Substitutions in a minibinder against a DUF1254 domain-containing protein

The target is a DUF1254 domain-containing protein from ecological metagenomes.

Target sequence: MPSETDIANVALRLVGGTRITSFTQATPNANAVNDIYTEIRDNMMEFPWNFATHRVELAQSSTTPAFGYDYAYALPSGWLYTISVHDNDAGYGTIDYREEQVGNQKVIATDHSNVYLTFVKQETDPNLMPASFRVALASALARNLAITIANSNVLEDQLAARADKDLARAKSIDAMGSFPEPRPRGTWADSRNGFR

Starting binder, 78 residues: SEEEREKLRELFEEHRDLFEEFFEEYGLPYDVDFDDREELYDILVKFAEFLEERDGDIDEWDVLFEMVKLFIKIFPNQ

Structure prediction before any mutation:
């Protein structure tokens, strides 16, 4: 079963670092990973990932915007990225809204009396991450660790290119997983490729 | 929906060399039917496999992402 330590150890291997047993191990490598892991993971998740998509009807906040909008709706715990905002549970239409702060709370501000939010929620359990996302997270960590652990700009440049590619791959694979697989393989090939 | 099909045709033409290599490698006809959901989905799956095998670069993976975005708009809900 994948763990945060497993992801970190893949990243450490890419920079030639010694493995760790936990993020709280009293070693420079564990400290370096512990310093950046949550920030890098959450930054990567600021994107419409299907695997971390959640849906919720928001409760109206008792604090309202000072002007410009009638209502504020508190964003849910663990919110990282807004995919869509509607005034209905069917997902039809668009509504005018803003993401802002009201009463030191991050909110959806709008004139609509019902708010249905589709959003990316922070995922902290590696078992709920796609393998391609975990690979991308490991290479993103390695890019960051290349300076801290290996003190190598050349390695950092190489790992930056790798991280960007792994991320693009992970995004495309995640996007494809949103639909049921059709089963027309033989039929398509037969109907199109009569001479090959 | 017709606008999205045209954007997908433009994407194929914009990356013509890449798709010609893909179709040749996979023995696929280059005349894709953009009204056939099952055919397009099969092409997406095979293109992802193609990019895996050739260790595709960021631009190539981005092409697949754009294809998937267009696919969703062409066939929303299935």
């Amino acid at each position: 079963m994948p763990s945060e330590t497993d992801i970190a150890n893949v990243a450490l291997r890419l920079v030639g670092g010694t493995r760790i047993t936990s993020f709280t191990q009293a070693t420079p490598n564990a400290n370096a990973v512990n310093d950046i892991y949550t920030e890098i993971r959450d930054n990567m998740m600021e994107f419409p990932w299907n695997f971390a998509t959640h849906r919720v009807e928001l409760a109206q906040s008792s604090t309202t915007p000072a002007f410009g909008y009638d209502y504020a709706y508190a964003l849910p715990s663990g919110w990282l990225y807004t995919i869509s905002v509607h005034d209905n549970d069917a997902g039809y239409g668009t509504i005018d809204y803003r993401e802002e702060q009201v009463g030191n709370q991050k909110v959806i501000a709008t004139d609509h009396s019902n708010v249905y939010l589709t959003f990316v929620k922070q995922e902290t359990d590696p078992n709920l991450m796609p393998a391609s996302f975990r690979v991308a997270l490991a290479s993103a960590l390695a890019r960051n660790l290349a300076i801290t652990i290996a003190n190598s700009n050349v390695l950092e440049d190489q790992l930056a290119a790798r991280a960007d590619k792994d991320l693009a791959r992970a995004k495309s694979i995640d996007a494809m997983g949103s639909f049921p697989e059709p089963r027309p393989r033989g039929t398509w090939a037969d109907s199109r490729n009569g001479f090959r | 929906s017709e606008e999205e099909r045209e954007k997908l045709r433009e994407l194929f033409e914009e990356h013509r060399d890449l798709f010609e290599e893909f179709f040749e490698e996979y023995g696929l006809p280059y005349d894709v039917d953009f009204d056939d959901r099952e055919e397009l989905y099969d092409i997406l799956v095979k293109f992802a496999e193609f990019l895996e095998e050739r260790d595709g670069d960021i631009d190539e993976w981005d092409v697949l992402f754009e294809m998937v975005k267009l696919f969703i708009k062409i066939f929303p809900n299935q």

All structures here are computed, and each binding outcome is a prediction from those structures, not a measurement.

The first round makes D55→G in a binder loop, and the interface is predicted to become weaker. D55 forms a salt bridge with target K165, whereas glycine has no side chain and only grazes the lysine. The cost may come from removing the negative charge or from making the loop more flexible. The starting sequence remains the working design.

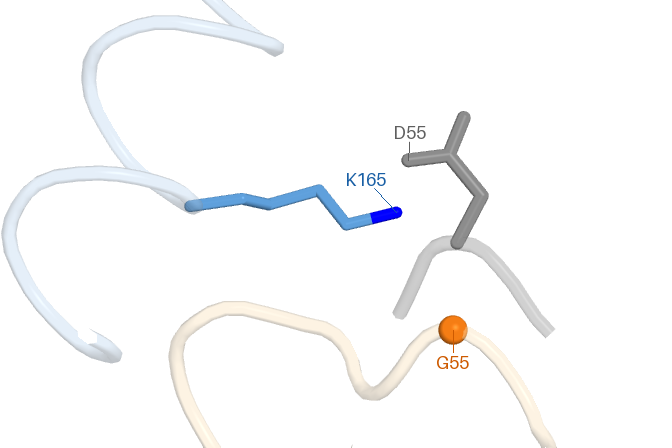
D55→G beside target K165, with the old side chain in gray, the new one in orange and target residues in blue. Only one of the repeated predictions is pictured each time, with dashes for its possible hydrogen bonds; the text goes by what most predictions agree on, which may be fewer bonds.

Round 2 assesses R37→Y in binder helix 3, and its predicted binding is stronger than that of the working design. The arginine makes only glancing contact with target F179 and P180. Tyrosine donates a hydrogen bond to the backbone of target P180 and packs against P182. An aromatic ring with a hydroxyl probably suits this loop, which offers both nonpolar proline rings and backbone carbonyls. Y37 is carried forward.

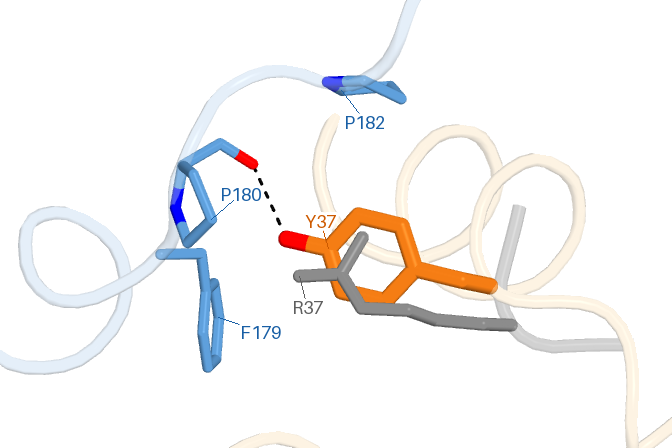
R37→Y with target F179, P180 and P182.

Round 3 combines D31→Q, Y41→M and V45→Y, and predicted binding is preserved. In a binder loop, Q31 gives up the aspartate's salt bridge and backbone hydrogen bond to target R192. In helix 3, M41 keeps target P182 but loses F179 and E181. Y45 reaches much farther than valine, packing from target M176 across F179 to P182 and hydrogen bonding to the backbone of F179 and E181.

Binder L44 also gains target M176, but binder Y37 loses its hold on P180 and P182, and binder P29 leaves target W188. Gains and losses appear to cancel, although the substitutions cannot be judged separately. None is kept.

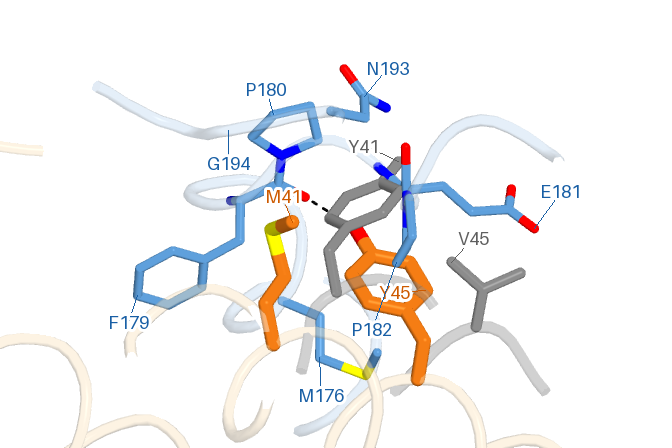
V45→Y and Y41→M with target M176 and the stretch from F179 to P182.

Under I58→A, in round 4, interaction with the target is predicted to be favoured. This helix 4 isoleucine packs against target D164 and K165, while alanine touches only D164. The binder shifts its pose, with its L28 and P29 leaving target W188 and its D31 losing the backbone hydrogen bond to target R192. Lost contacts do not explain an improvement, but a smaller side chain may let the helix settle more comfortably against this charged patch. A58 joins the working design.

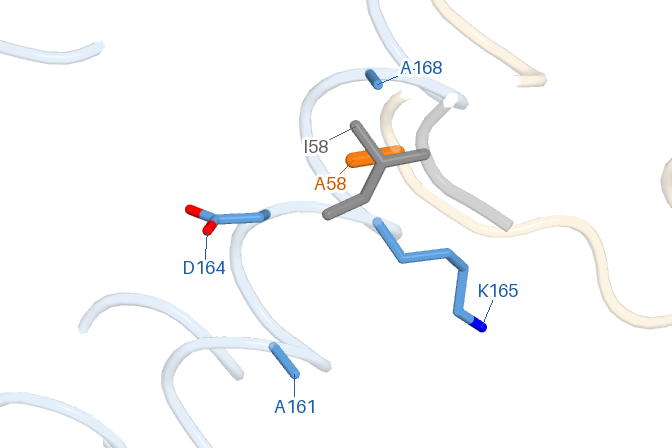
I58→A with target A161, D164, K165 and A168.

Where D62→V is made, in round 5, the binder's predicted affinity holds steady. Both side chains at this helix 4 position merely brush target A168. The pose shifts and binder A58 picks up target K165, with no evident benefit. Position 62 seems too peripheral for the change from charged to nonpolar to matter, and D62 stays.

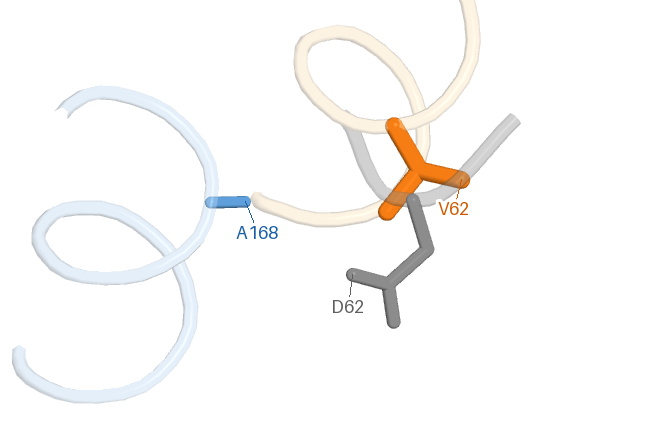
D62→V near target A168.

Round 6 introduces E38→L, A48→R and F71→A, and the modelled interface becomes stronger. In helix 3, L38 packs on target P182 as the glutamate did, but offers the proline a wholly nonpolar partner. A48 scarcely reaches target M176, whereas the long R48 packs on both I173 and M176, at the price of bringing its positive charge near target R169. In helix 4, A71 retains contact with target F179 despite the loss of the ring.

Around them, binder Y37 and L40 gain target F179, and binder Y41 gains P180. Binder L64 loses target M176, and binder V68 loses F179. Helix 3 may now fit the target loop better, but no single substitution can take the credit. All three are carried forward.

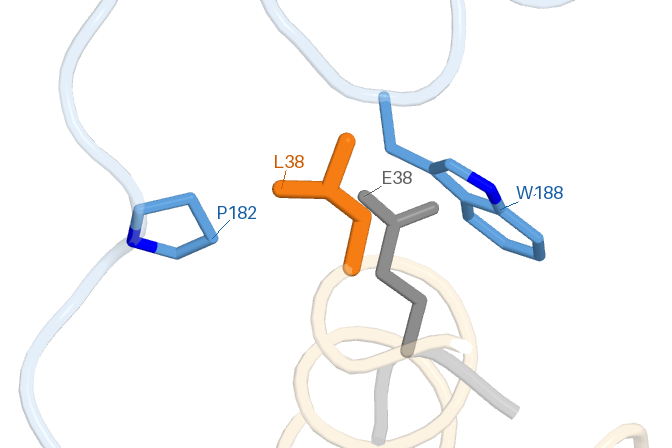
E38→L with target P182 and W188.

Round 7 assesses E52→D in helix 3, and computed binding is on par with that of the working design. The shorter aspartate keeps the salt bridge to target R169 but no longer packs against it, and binder W61 loses its packing on target S172. The charge pairing may matter more here than side-chain length. E52 is retained.

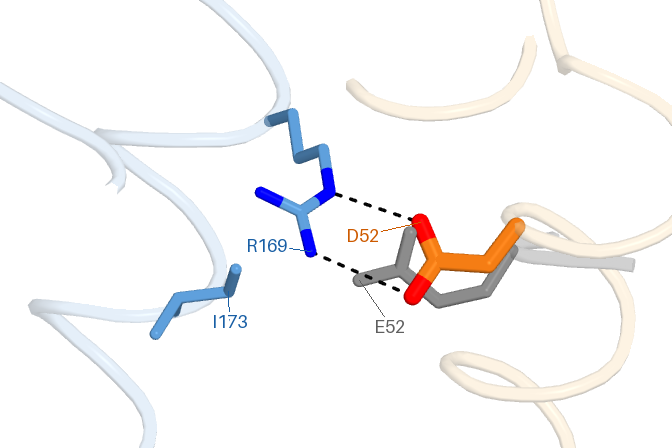
E52→D with target R169 and I173.

Under L44→M, in round 8, predicted binding is preserved. Leucine and methionine both pack on target F179 from helix 3. They are nonpolar and similar in size, so either plausibly serves the phenyl ring. The working design keeps L44.

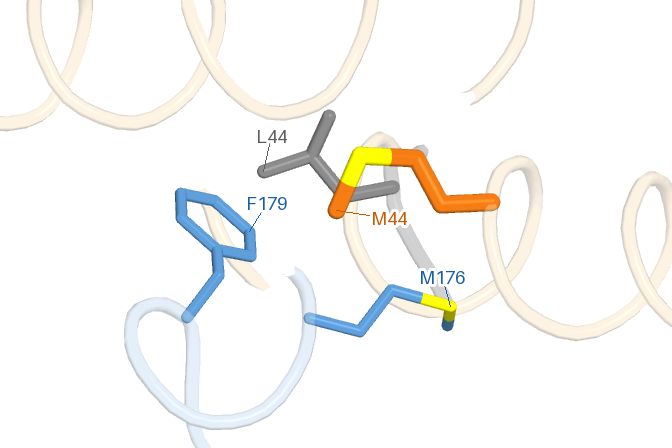
L44→M with target M176 and F179.

In round 9, A58→L is predicted to disfavour interaction with the target. Leucine packs on target D164 just as alanine does, but binder L40 loses target F179 and binder W61 loses its packing on target S172. Since alanine also outperforms isoleucine here, a reasonable inference is that bulk at position 58 disturbs the fit elsewhere along the interface. A58 stays.

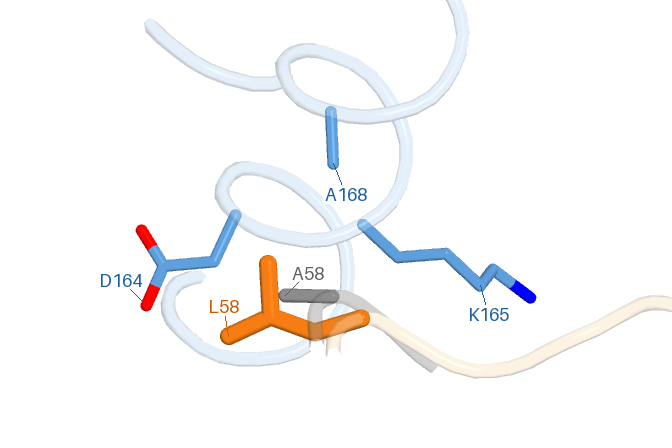
A58→L with target D164, K165 and A168.

Where D36→E, D55→E and I72→W are made together, in round 10, predicted affinity falls sharply. The variant cannot be placed on the target with confidence, so its contacts are unknown. In the working design, the loop residue D36 has no stable target partner, D55 pairs with target K165, and I72 in helix 4 packs on target S178 and F179. Tryptophan might crowd that site, but this round cannot assign the blame. All three substitutions are discarded.

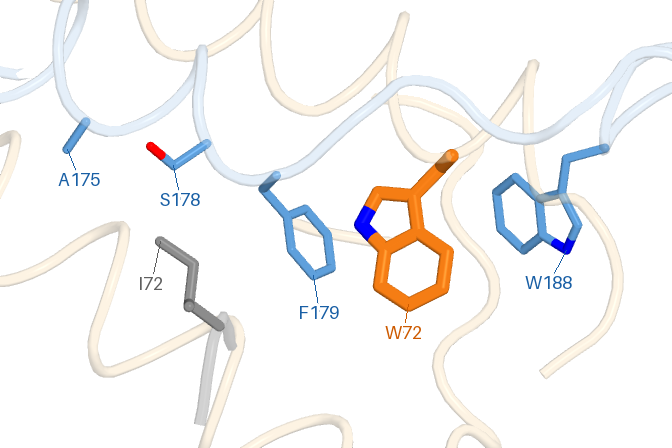
I72→W, with the variant laid onto the working design's pose, near target A175, S178, F179 and W188.

Round 11 makes D55→E alone, and the predicted interface becomes neither stronger nor weaker. The salt bridge to target K165 disappears, and glutamate finds no lasting replacement. That bridge is therefore apparently dispensable, and the earlier cost of glycine more likely reflects a looser loop or the loss of charge. The result also points to D36→E, I72→W or the combination as the source of the decline in round 10. D55 is retained.

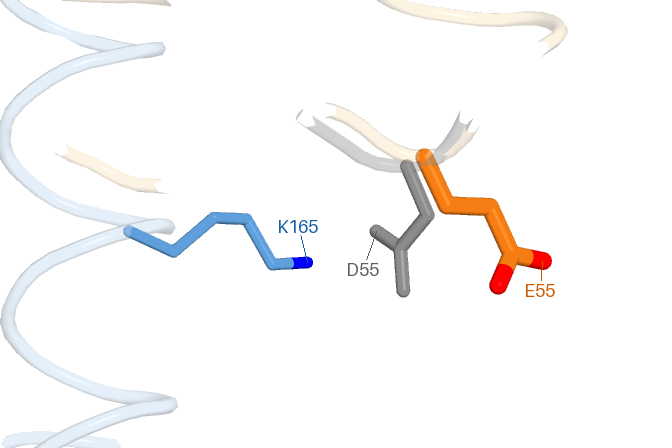
D55→E beside target K165.

Round 12 assesses F65→Y in helix 4, and predicted binding matches that of the working design. Both rings pack on target F47, K171, S172 and A175, and the backbone hydrogen bond with S172 persists. The ring seems to do the work, while the added hydroxyl makes no new contact. F65 stays.

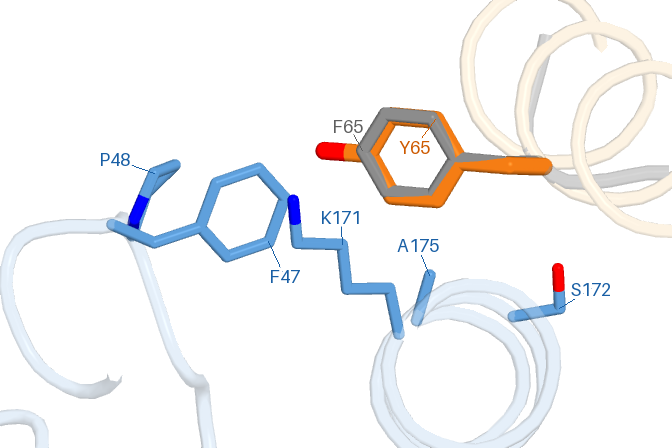
F65→Y with target F47, K171, S172 and A175.

With L38→R, in round 13, modelled binding is again maintained. Arginine packs on target P182, presumably through the hydrocarbon part of its side chain. Glutamate, leucine and arginine all make this contact, which suggests that the position does not demand a nonpolar residue. L38 remains.

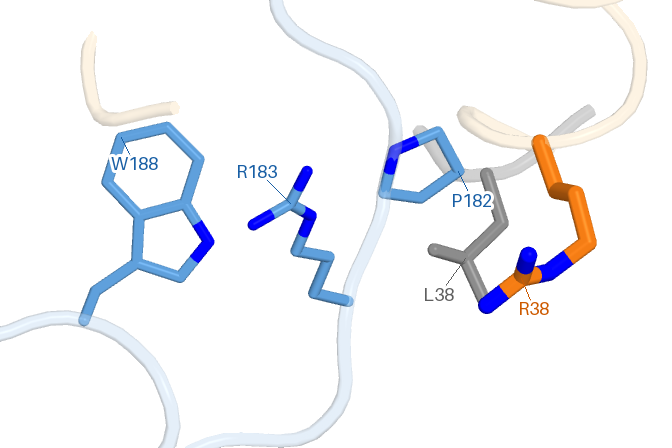
L38→R with target P182, R183 and W188.

Under W61→D, in round 14, interaction with the target is predicted to be strongly disfavoured. The helix 4 tryptophan lies across target A168, R169 and S172, with a backbone hydrogen bond to S172. Aspartate still touches A168 and R169 and forms a salt bridge with the arginine, but loses S172 entirely. Binder L40 also leaves target F179, and binder Y41 leaves P180.

Even with the new salt bridge, and with binder R48 no longer close to target R169, the loss is large. The broad indole ring probably seats the binder on the target helix in a way that a small charged group cannot. W61 is kept.

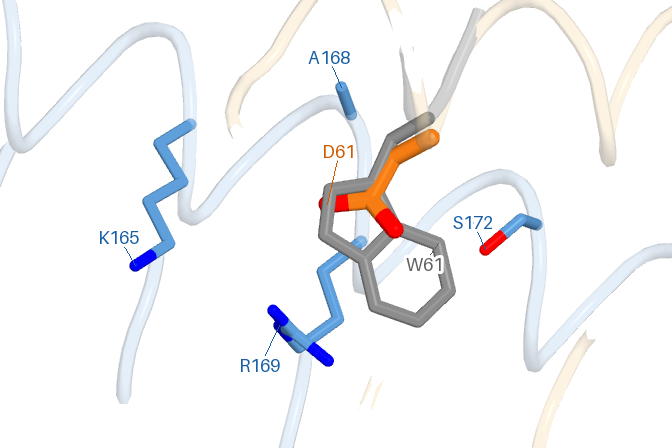
W61→D with target K165, A168, R169 and S172.

Where G56→L, A58→W and W61→D are combined, in round 15, expected affinity drops steeply. No reliable arrangement of the complex emerges. Before substitution, the loop residue G56 skims target K165, A58 rests on target D164, and W61 covers target A168, R169 and S172. W61→D is very costly alone and could account for the result. Bulk at position 58 may add to it, while the effect of G56→L is unknown. None is adopted.

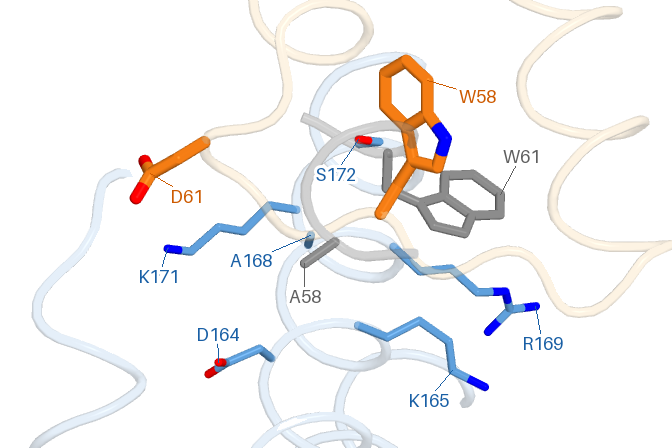
W61→D and A58→W, with the variant laid onto the working design's pose, near target D164, K165, A168, R169 and S172.

The best design overall is the one from round 6, carrying R37→Y, E38→L, A48→R, I58→A and F71→A. It has a confidently modelled interface and is predicted to bind far better than the starting design.

Final binder: SEEEREKLRELFEEHRDLFEEFFEEYGLPYDVDFDDYLELYDILVKFREFLEERDGDADEWDVLFEMVKLAIKIFPNQ

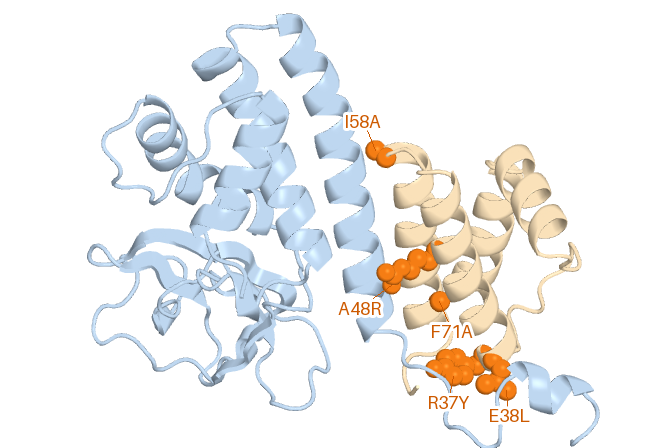
The final complex, with the target in pale blue, the binder in pale orange and side chains that differ from the start as orange spheres.

The predictions favour a binder that covers the target's helical surface from D164 to S178 and the following loop through P182. On the helix, they favour tryptophan at binder position 61 over target A168, R169 and S172, and phenylalanine or tyrosine at 65 against target F47, K171, S172 and A175. Position 58, facing target D164, does best small. Binder R48 and V68 cover target M176, and either acidic residue at 52 pairs with target R169.

On the loop, the predictions favour tyrosine at binder position 37, bonded to the backbone of target P180. Target F179 is surrounded by the binder's aromatic and nonpolar Y37, L40, Y41, L44, A71, I72 and F75. Methionine serves equally well at 44, and positions 38 and 62 tolerate both charged and nonpolar residues. The changes to avoid are glycine at 55, bulky side chains at 58 and, above all, trading the ring of W61 for aspartate. Tryptophan at 72 is suspect, although it is never tested alone.